# Mutating a minibinder against a MerR-type protein

The target was an HTH MerR-type domain-containing protein from Latilactobacillus, and the sequence used may represent just one domain. Its binding site spanned a largely hydrophobic helical surface edged with charged residues, a loop near the N-terminus and a neighbouring group of strands.

Target sequence: MDRLIFGISELCKMAGVTPRQLRYWEQKGYIKARASEGNKAREYDANAMIKAVLIKHFLDEGYTLNVAVQKIQRYMANMKIIRSIIREHFVGIEEIDGELAVNLGYFDEAKRQILYVIVKDGRSSFKLVDASIGNN

Starting sequence of the 86-residue binder: DDIFRELANYGIKKEEERAKTPMDKYVYKVATLQTLLDAEDIKDEMPNMSEKQRKKLLELLKIIFEGFAKQLKEFLEKAKEEKAKQ

Predicted complex (target, then binder):
Amino acid sequence: MDRLIFGISELCKMAGVTPRQLRYWEQKGYIKARASEGNKAREYDANAMIKAVLIKHFLDEGYTLNVAVQKIQRYMANMKIIRSIIREHFVGIEEIDGELAVNLGYFDEAKRQILYVIVKDGRSSFKLVDASIGNN
Amino acid sequence: DDIFRELANYGIKKEEERAKTPMDKYVYKVATLQTLLDAEDIKDEMPNMSEKQRKKLLELLKIIFEGFAKQLKEFLEKAKEEKAKQ
């Protein structure tokens, strides 16, 4: 049910930050807690955890907090777009000629071809397969 | 078996085996979390996976982890290069 939810202690331990640092980042709006129910202990989702870990990294590298957050927000926004595209098209995982194949659905509106990502030897490539083969 | 636990353990193991710098540690932690987010999305789309499907999903998620780690490291390295030129 709540698979990727973290408490304050877990977030601080994994990101290597103090509760005071986390509170400050929340005050600035850089980290956002989940909406709490019944005023229970604050909880954070995986995106908040990722952001906290990355902020800590950039601060350790000598960036100011404001610049660090700008770079991280751009990175995370791009990843969110990529995840959204994959979620929209993902059909399933199959096997083609003994290789791992990710089914990303029909390539075009005519539904003539299915787009696959073939994974072999740690590399990936696109492959279009006629949808009529084996489909009736 | 719990795909999330196996994947989290995989990420922790790779951090322990491969991380040479503080940057590497952050890279593997973030890659693990991003991959767990993908696993959550995929599992929501495939709620009644067979054991064969679970094994293939885990195999795919490990490949996704490696891709995230590579791309994040490149991102962080480019940022460090930009700072050094200023």

All structures and effects described here were predicted, and none came from measurement. Every mutation was made in the binder, and each step was built on and compared with the best design so far.

Step 1. K29V, in helix 2, was predicted to impair binding severely. The lysine had rested against target M14, and with valine the binder could not be placed reliably. A short, branched side chain may lack the necessary reach, and it also suits a helix less well. The starting design was retained.

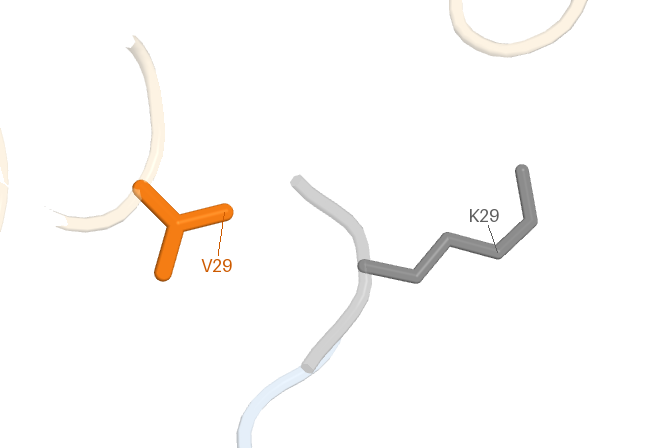
K29V, with the old binder laid onto the new pose and no target residue near enough to draw; close-ups show old side chains in gray, new ones in orange and target residues in blue. In every panel, a dashed line is a polar contact in that particular model; the text follows the consensus of the predictions, so the two can differ.

Step 2. With K29W, the design was far less likely to bind, by the model. No dependable pose remained to show whether tryptophan could replace lysine against target M14. Since both small and large hydrophobic replacements failed, lysine's flexibility or charge may have mattered, and K29 stayed.

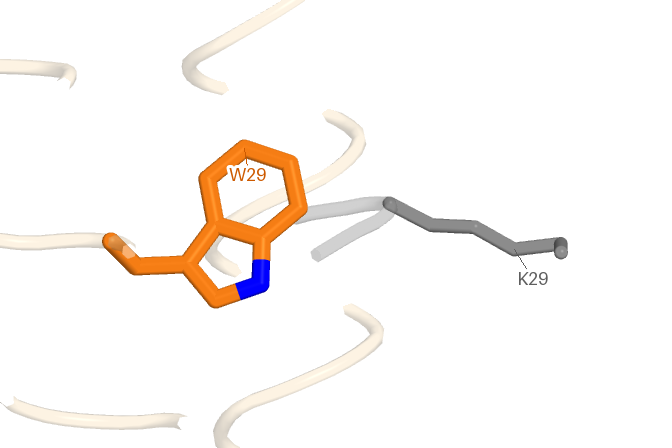
K29W, with the old binder superimposed on the new pose and no target residue close enough to show.

Step 3. L36P, in helix 2, was expected to reduce affinity greatly and was dropped. Leucine had packed against target L4, whereas the proline variant had no convincing placement. Proline lacks the backbone NH needed for helical hydrogen bonding, so it probably disturbed the helix as well as this contact.

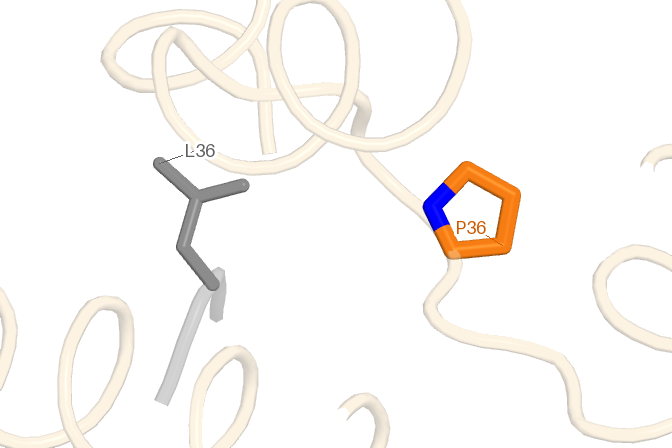
L36P, with the old binder overlaid on the new pose and no target residue within drawing range.

Step 4. The modelled interface deteriorated with L33S. This helix 2 leucine had nestled among target F6, M49 and I50, and its replacement left the binding mode uncertain. Small, polar serine was presumably a poor match for that hydrophobic cluster. Leucine was kept.

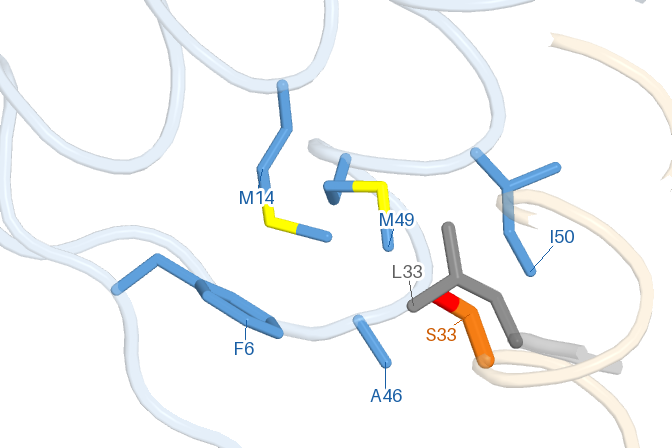
L33S with target F6, M14, A46, M49 and I50.

Step 5. E40G, further along helix 2, was predicted to impair binding sharply and was rejected. Glutamate had formed a salt bridge with target R3, but the glycine variant gave no trustworthy complex. Either the lost charge pair or glycine's tendency to loosen helices could have been responsible.

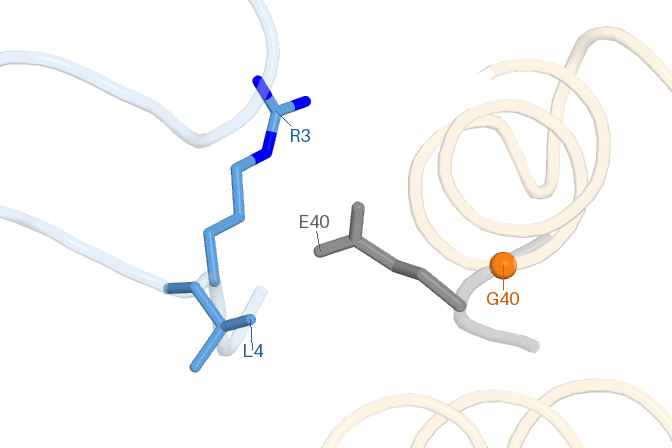
E40G with target R3 and L4.

Step 6. D38N/D41T/L60K/I63W made binding much less likely, by the model, and none was kept. On helix 2, D38 and D41 had paired with target R83 and R87. On helix 3, L60 had lain against target I93, L100 and V102, and I63 against target V119. The variant's pose was unreliable. Removing two acids, putting a charge on a hydrophobic patch and adding bulk were all plausible causes that could not be separated.

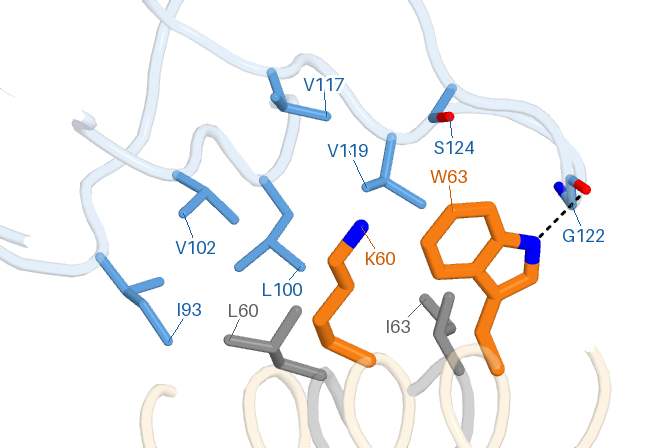
L60K and I63W with target residues including I93, L100, V102 and V119.

Step 7. E59Y, in helix 3, left predicted affinity about the same. Glutamate had leaned on target L100, while tyrosine donated a hydrogen bond to the backbone of target G122. Binder I63 also lost contact with target V119, so gains and losses may have cancelled. E59 remained.

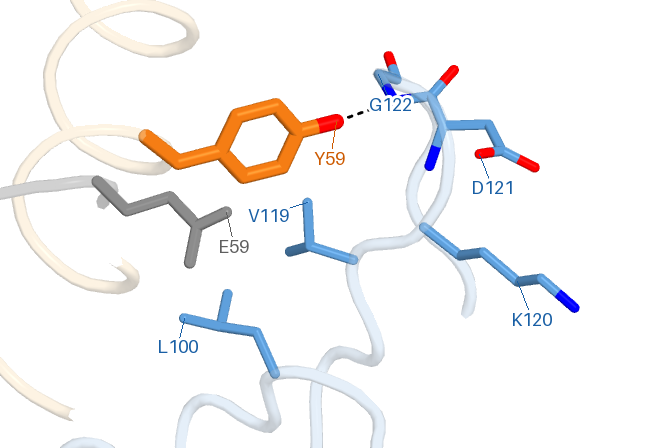
E59Y with target L100, V119, K120, D121 and G122.

Step 8. F4R, in helix 1, was expected to make little difference to affinity. Packing shifted from target R3 to target L4. Elsewhere, binder Q71 met target M79, and binder K43 no longer sat near the like charge of target R3. Position 4 appeared tolerant of quite different chemistry, and the starting design stayed in place.

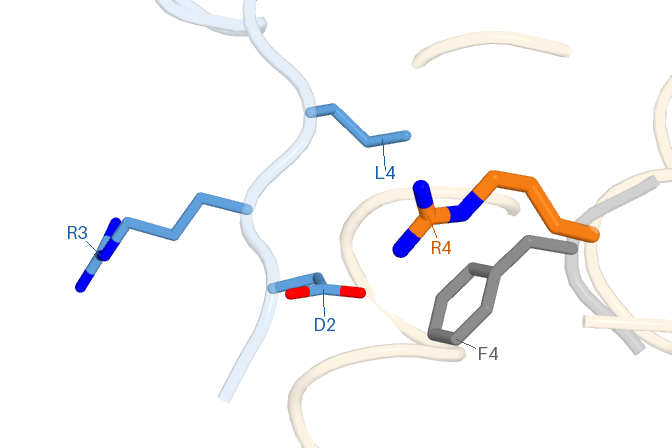
F4R with target D2, R3 and L4.

Step 9. L76F, in helix 3, was predicted to improve binding. Leucine had contacted target H57 and F58, and phenylalanine kept both while reaching target L54. The larger ring may have filled this patch better in this design, although binder V30 lost contact with target I50 and binder L72 with target L54. The variant became the best design so far.

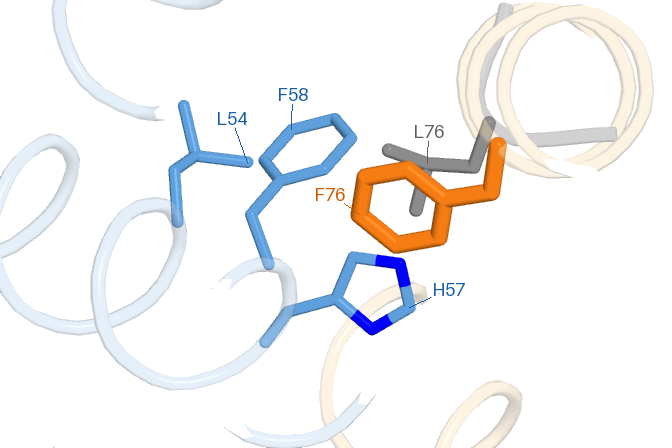
L76F with target L54, H57 and F58.

Step 10. K56L, in helix 3, was expected to enhance affinity and was carried forward. Lysine had packed against target I93, E95 and L100 and formed a salt bridge with E95. Leucine kept only the two hydrophobic partners, suggesting that a nonpolar fit to the strands was worth more than the charge pair. Helix 2 contacts shifted too, with binder Q34 meeting target I50 and binder E40 hydrogen bonding to the backbone of target R3.

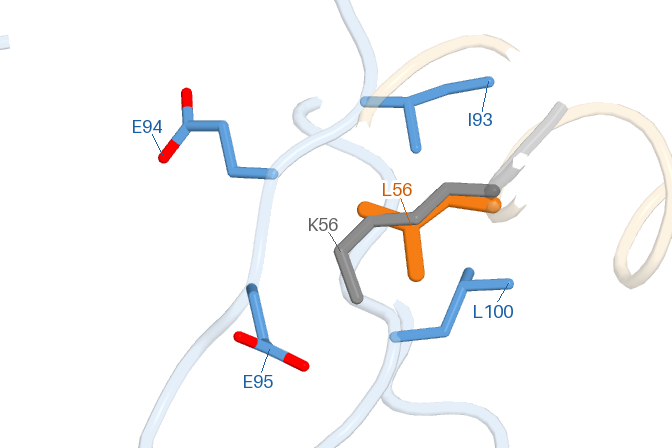
K56L with target I93, E94, E95 and L100.

Step 11. With Q53G, in helix 3, the modelled interface deteriorated. Glutamine had only grazed target I93, and glycine made no lasting contact. Binder Y26 also stopped packing against target D60. These small losses hardly explained the result, though glycine may have destabilized the helix. Q53 was retained.

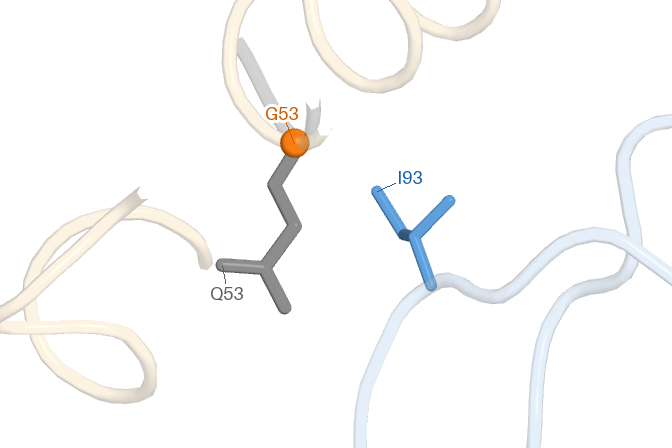
Q53G with target I93.

Step 12. Q34V/K43Y/L56A/K80E was predicted to impair binding greatly and was discarded. V34 loosened the contact with target I50, Y43 merely brushed target R3, and A56 kept target L100 but lost I93, as did binder L60. E80 brought a negative charge near target E61. Thinner packing and repulsion probably contributed, but no single mutation could be blamed.

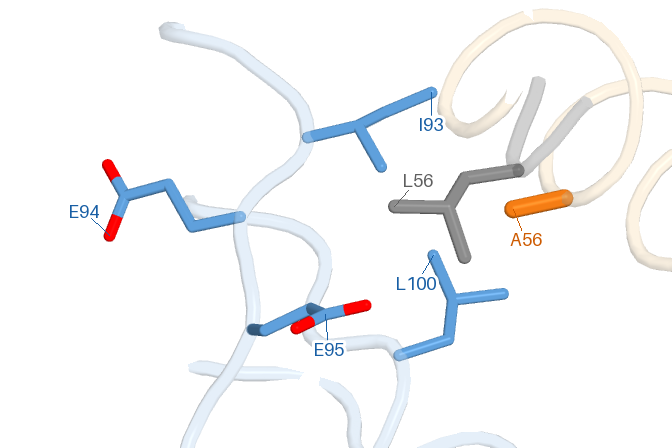
L56A with target I93, E94, E95 and L100.

Step 13. A large drop in affinity was expected from Y26F/K29R/L37Y/F76K. F26 lacked tyrosine's hydrogen bond to target D60, R29 scarcely reached target M14, and Y37 added a contact with target N47. K76 formed a salt bridge with target E61 in place of packing against target L54, H57 and F58. The new contacts apparently failed to offset the combined losses, and the set was dropped.

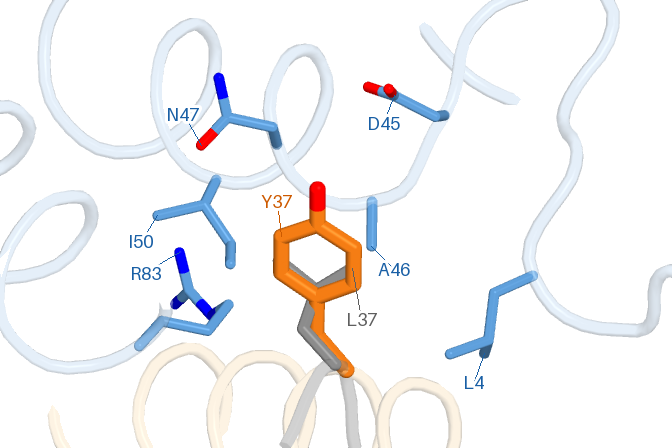
L37Y with target residues including A46, N47 and R83.

Step 14. E82R, late in helix 3, made the design less likely to bind, by the model. A salt bridge with target K71 gave way to two neighbouring positive charges, making repulsion the likeliest explanation. Binder L56 also lost contact with target L100. Glutamate stayed.

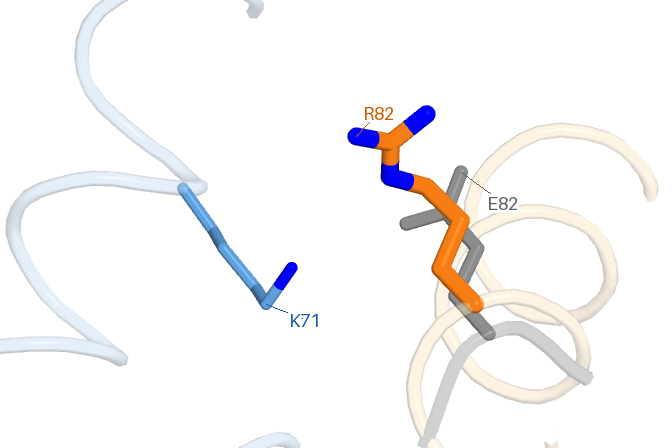
E82R with target K71.

Step 15. The modelled interface improved with E45L, at the end of helix 2. Both side chains lay against target F90, but leucine probably suited the aromatic ring better, since a carboxylate is costly to shield from water. Binder L37 also regained contact with target L4. E45L joined L76F and K56L in the best design so far.

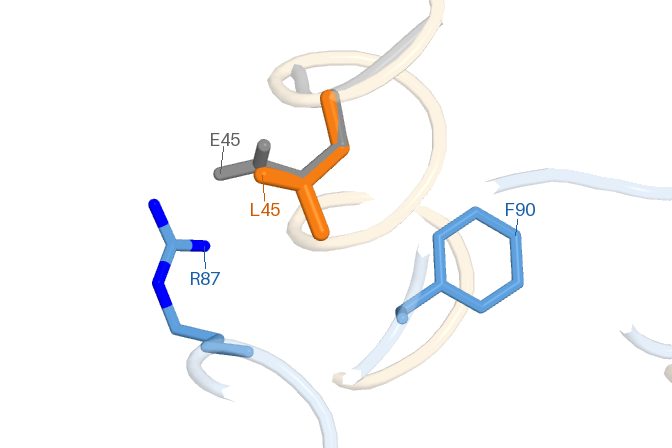
E45L with target R87 and F90.

Step 16. E40L/L45D/L60Q/F76L was expected to reduce affinity drastically and was not adopted. E40 had been in light contact with target D2, R3 and L4. L45 had covered target F90, L60 the hydrophobic strands, and F76 the patch around target F58. No credible pose survived. Polar side chains at 45 and 60 were plausible liabilities, although the step isolated neither.

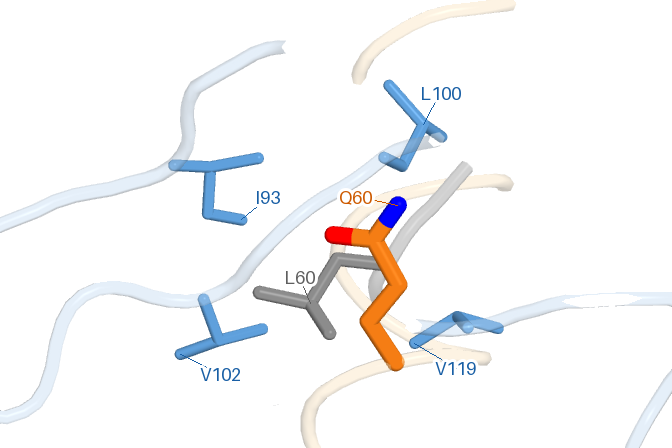
L60Q with target I93, L100, V102 and V119.

Step 17. F76L alone was predicted to impair binding severely, so phenylalanine stayed. Leucine held target H57 and F58 but lost L54, mirroring step 9. On helix 2, Y26, Q34 and L37 lost packing against target D60, I50 and R83, respectively, while V30 and L33 gained target I50 and F6. The size of the penalty may have reflected this wider rearrangement.

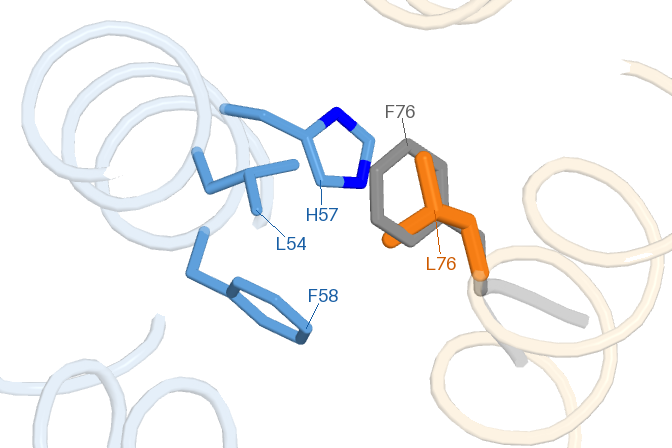
F76L with target L54, H57 and F58.

Step 18. Y26V/D38V/L57R/F76L was expected to enhance affinity, and all four were kept. V26 retained target V53 and H57 without the hydrogen bond to target D60. V38 exchanged a faint contact with target R83 for packing against I86, and R57 preserved leucine's contact with target I93. L76 again lost target L54, but binder V30 now met target I50 and Y75, and binder Q34 hydrogen bonded to that tyrosine. Because F76L alone had fared badly, the other three mutations together apparently compensated, perhaps by reseating helix 2.

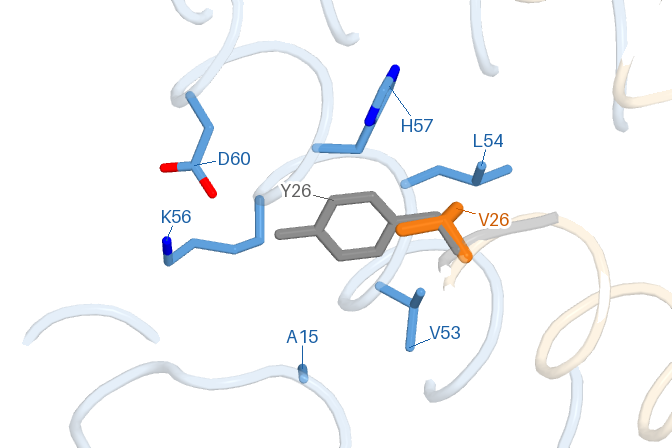
Y26V with target residues including V53, K56, H57 and D60.

The design from step 18 was the best overall and was predicted to bind far better than the start, with a confidently modelled interface. It carried Y26V/D38V/E45L/K56L/L57R, position 76 having returned to leucine.

Final sequence: DDIFRELANYGIKKEEERAKTPMDKVVYKVATLQTLLVAEDIKDLMPNMSEKQRKLRLELLKIIFEGFAKQLKEFLEKAKEEKAKQ

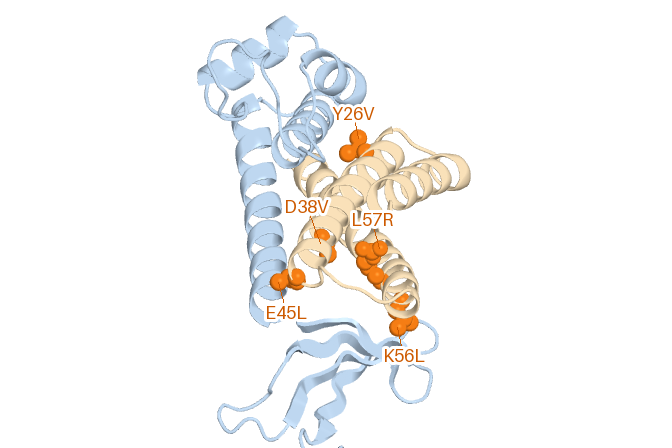
The final complex, with the target in pale blue, the binder in pale orange and side chains that differ from the start as orange spheres.

Against this target, the predictions favored hydrophobic faces on two binder helices. On helix 2, V30, L33, L36 and L37 covered the surface from target L4 to L54, V38 met target I86, and leucine was preferred to glutamate at 45, beside target F90. On helix 3, L56 and L60 covered the strands around target I93 and L100, while L72, F75 and a hydrophobic residue at 76 covered the region around target F58 and Y75. Phenylalanine was preferred at 76 in single comparisons, though leucine served in the final combination.

Around this core, the predictions favored complementary charges, most clearly an acid at binder position 82 facing target K71. Binder D41 and D44 also paired with target R87 in the final model. The results supported keeping binder K29 and avoiding serine at 33, proline at 36, glycine at 40 or 53, and arginine at 82. Polar residues at 60 also looked unfavorable, although they were tried only alongside other mutations.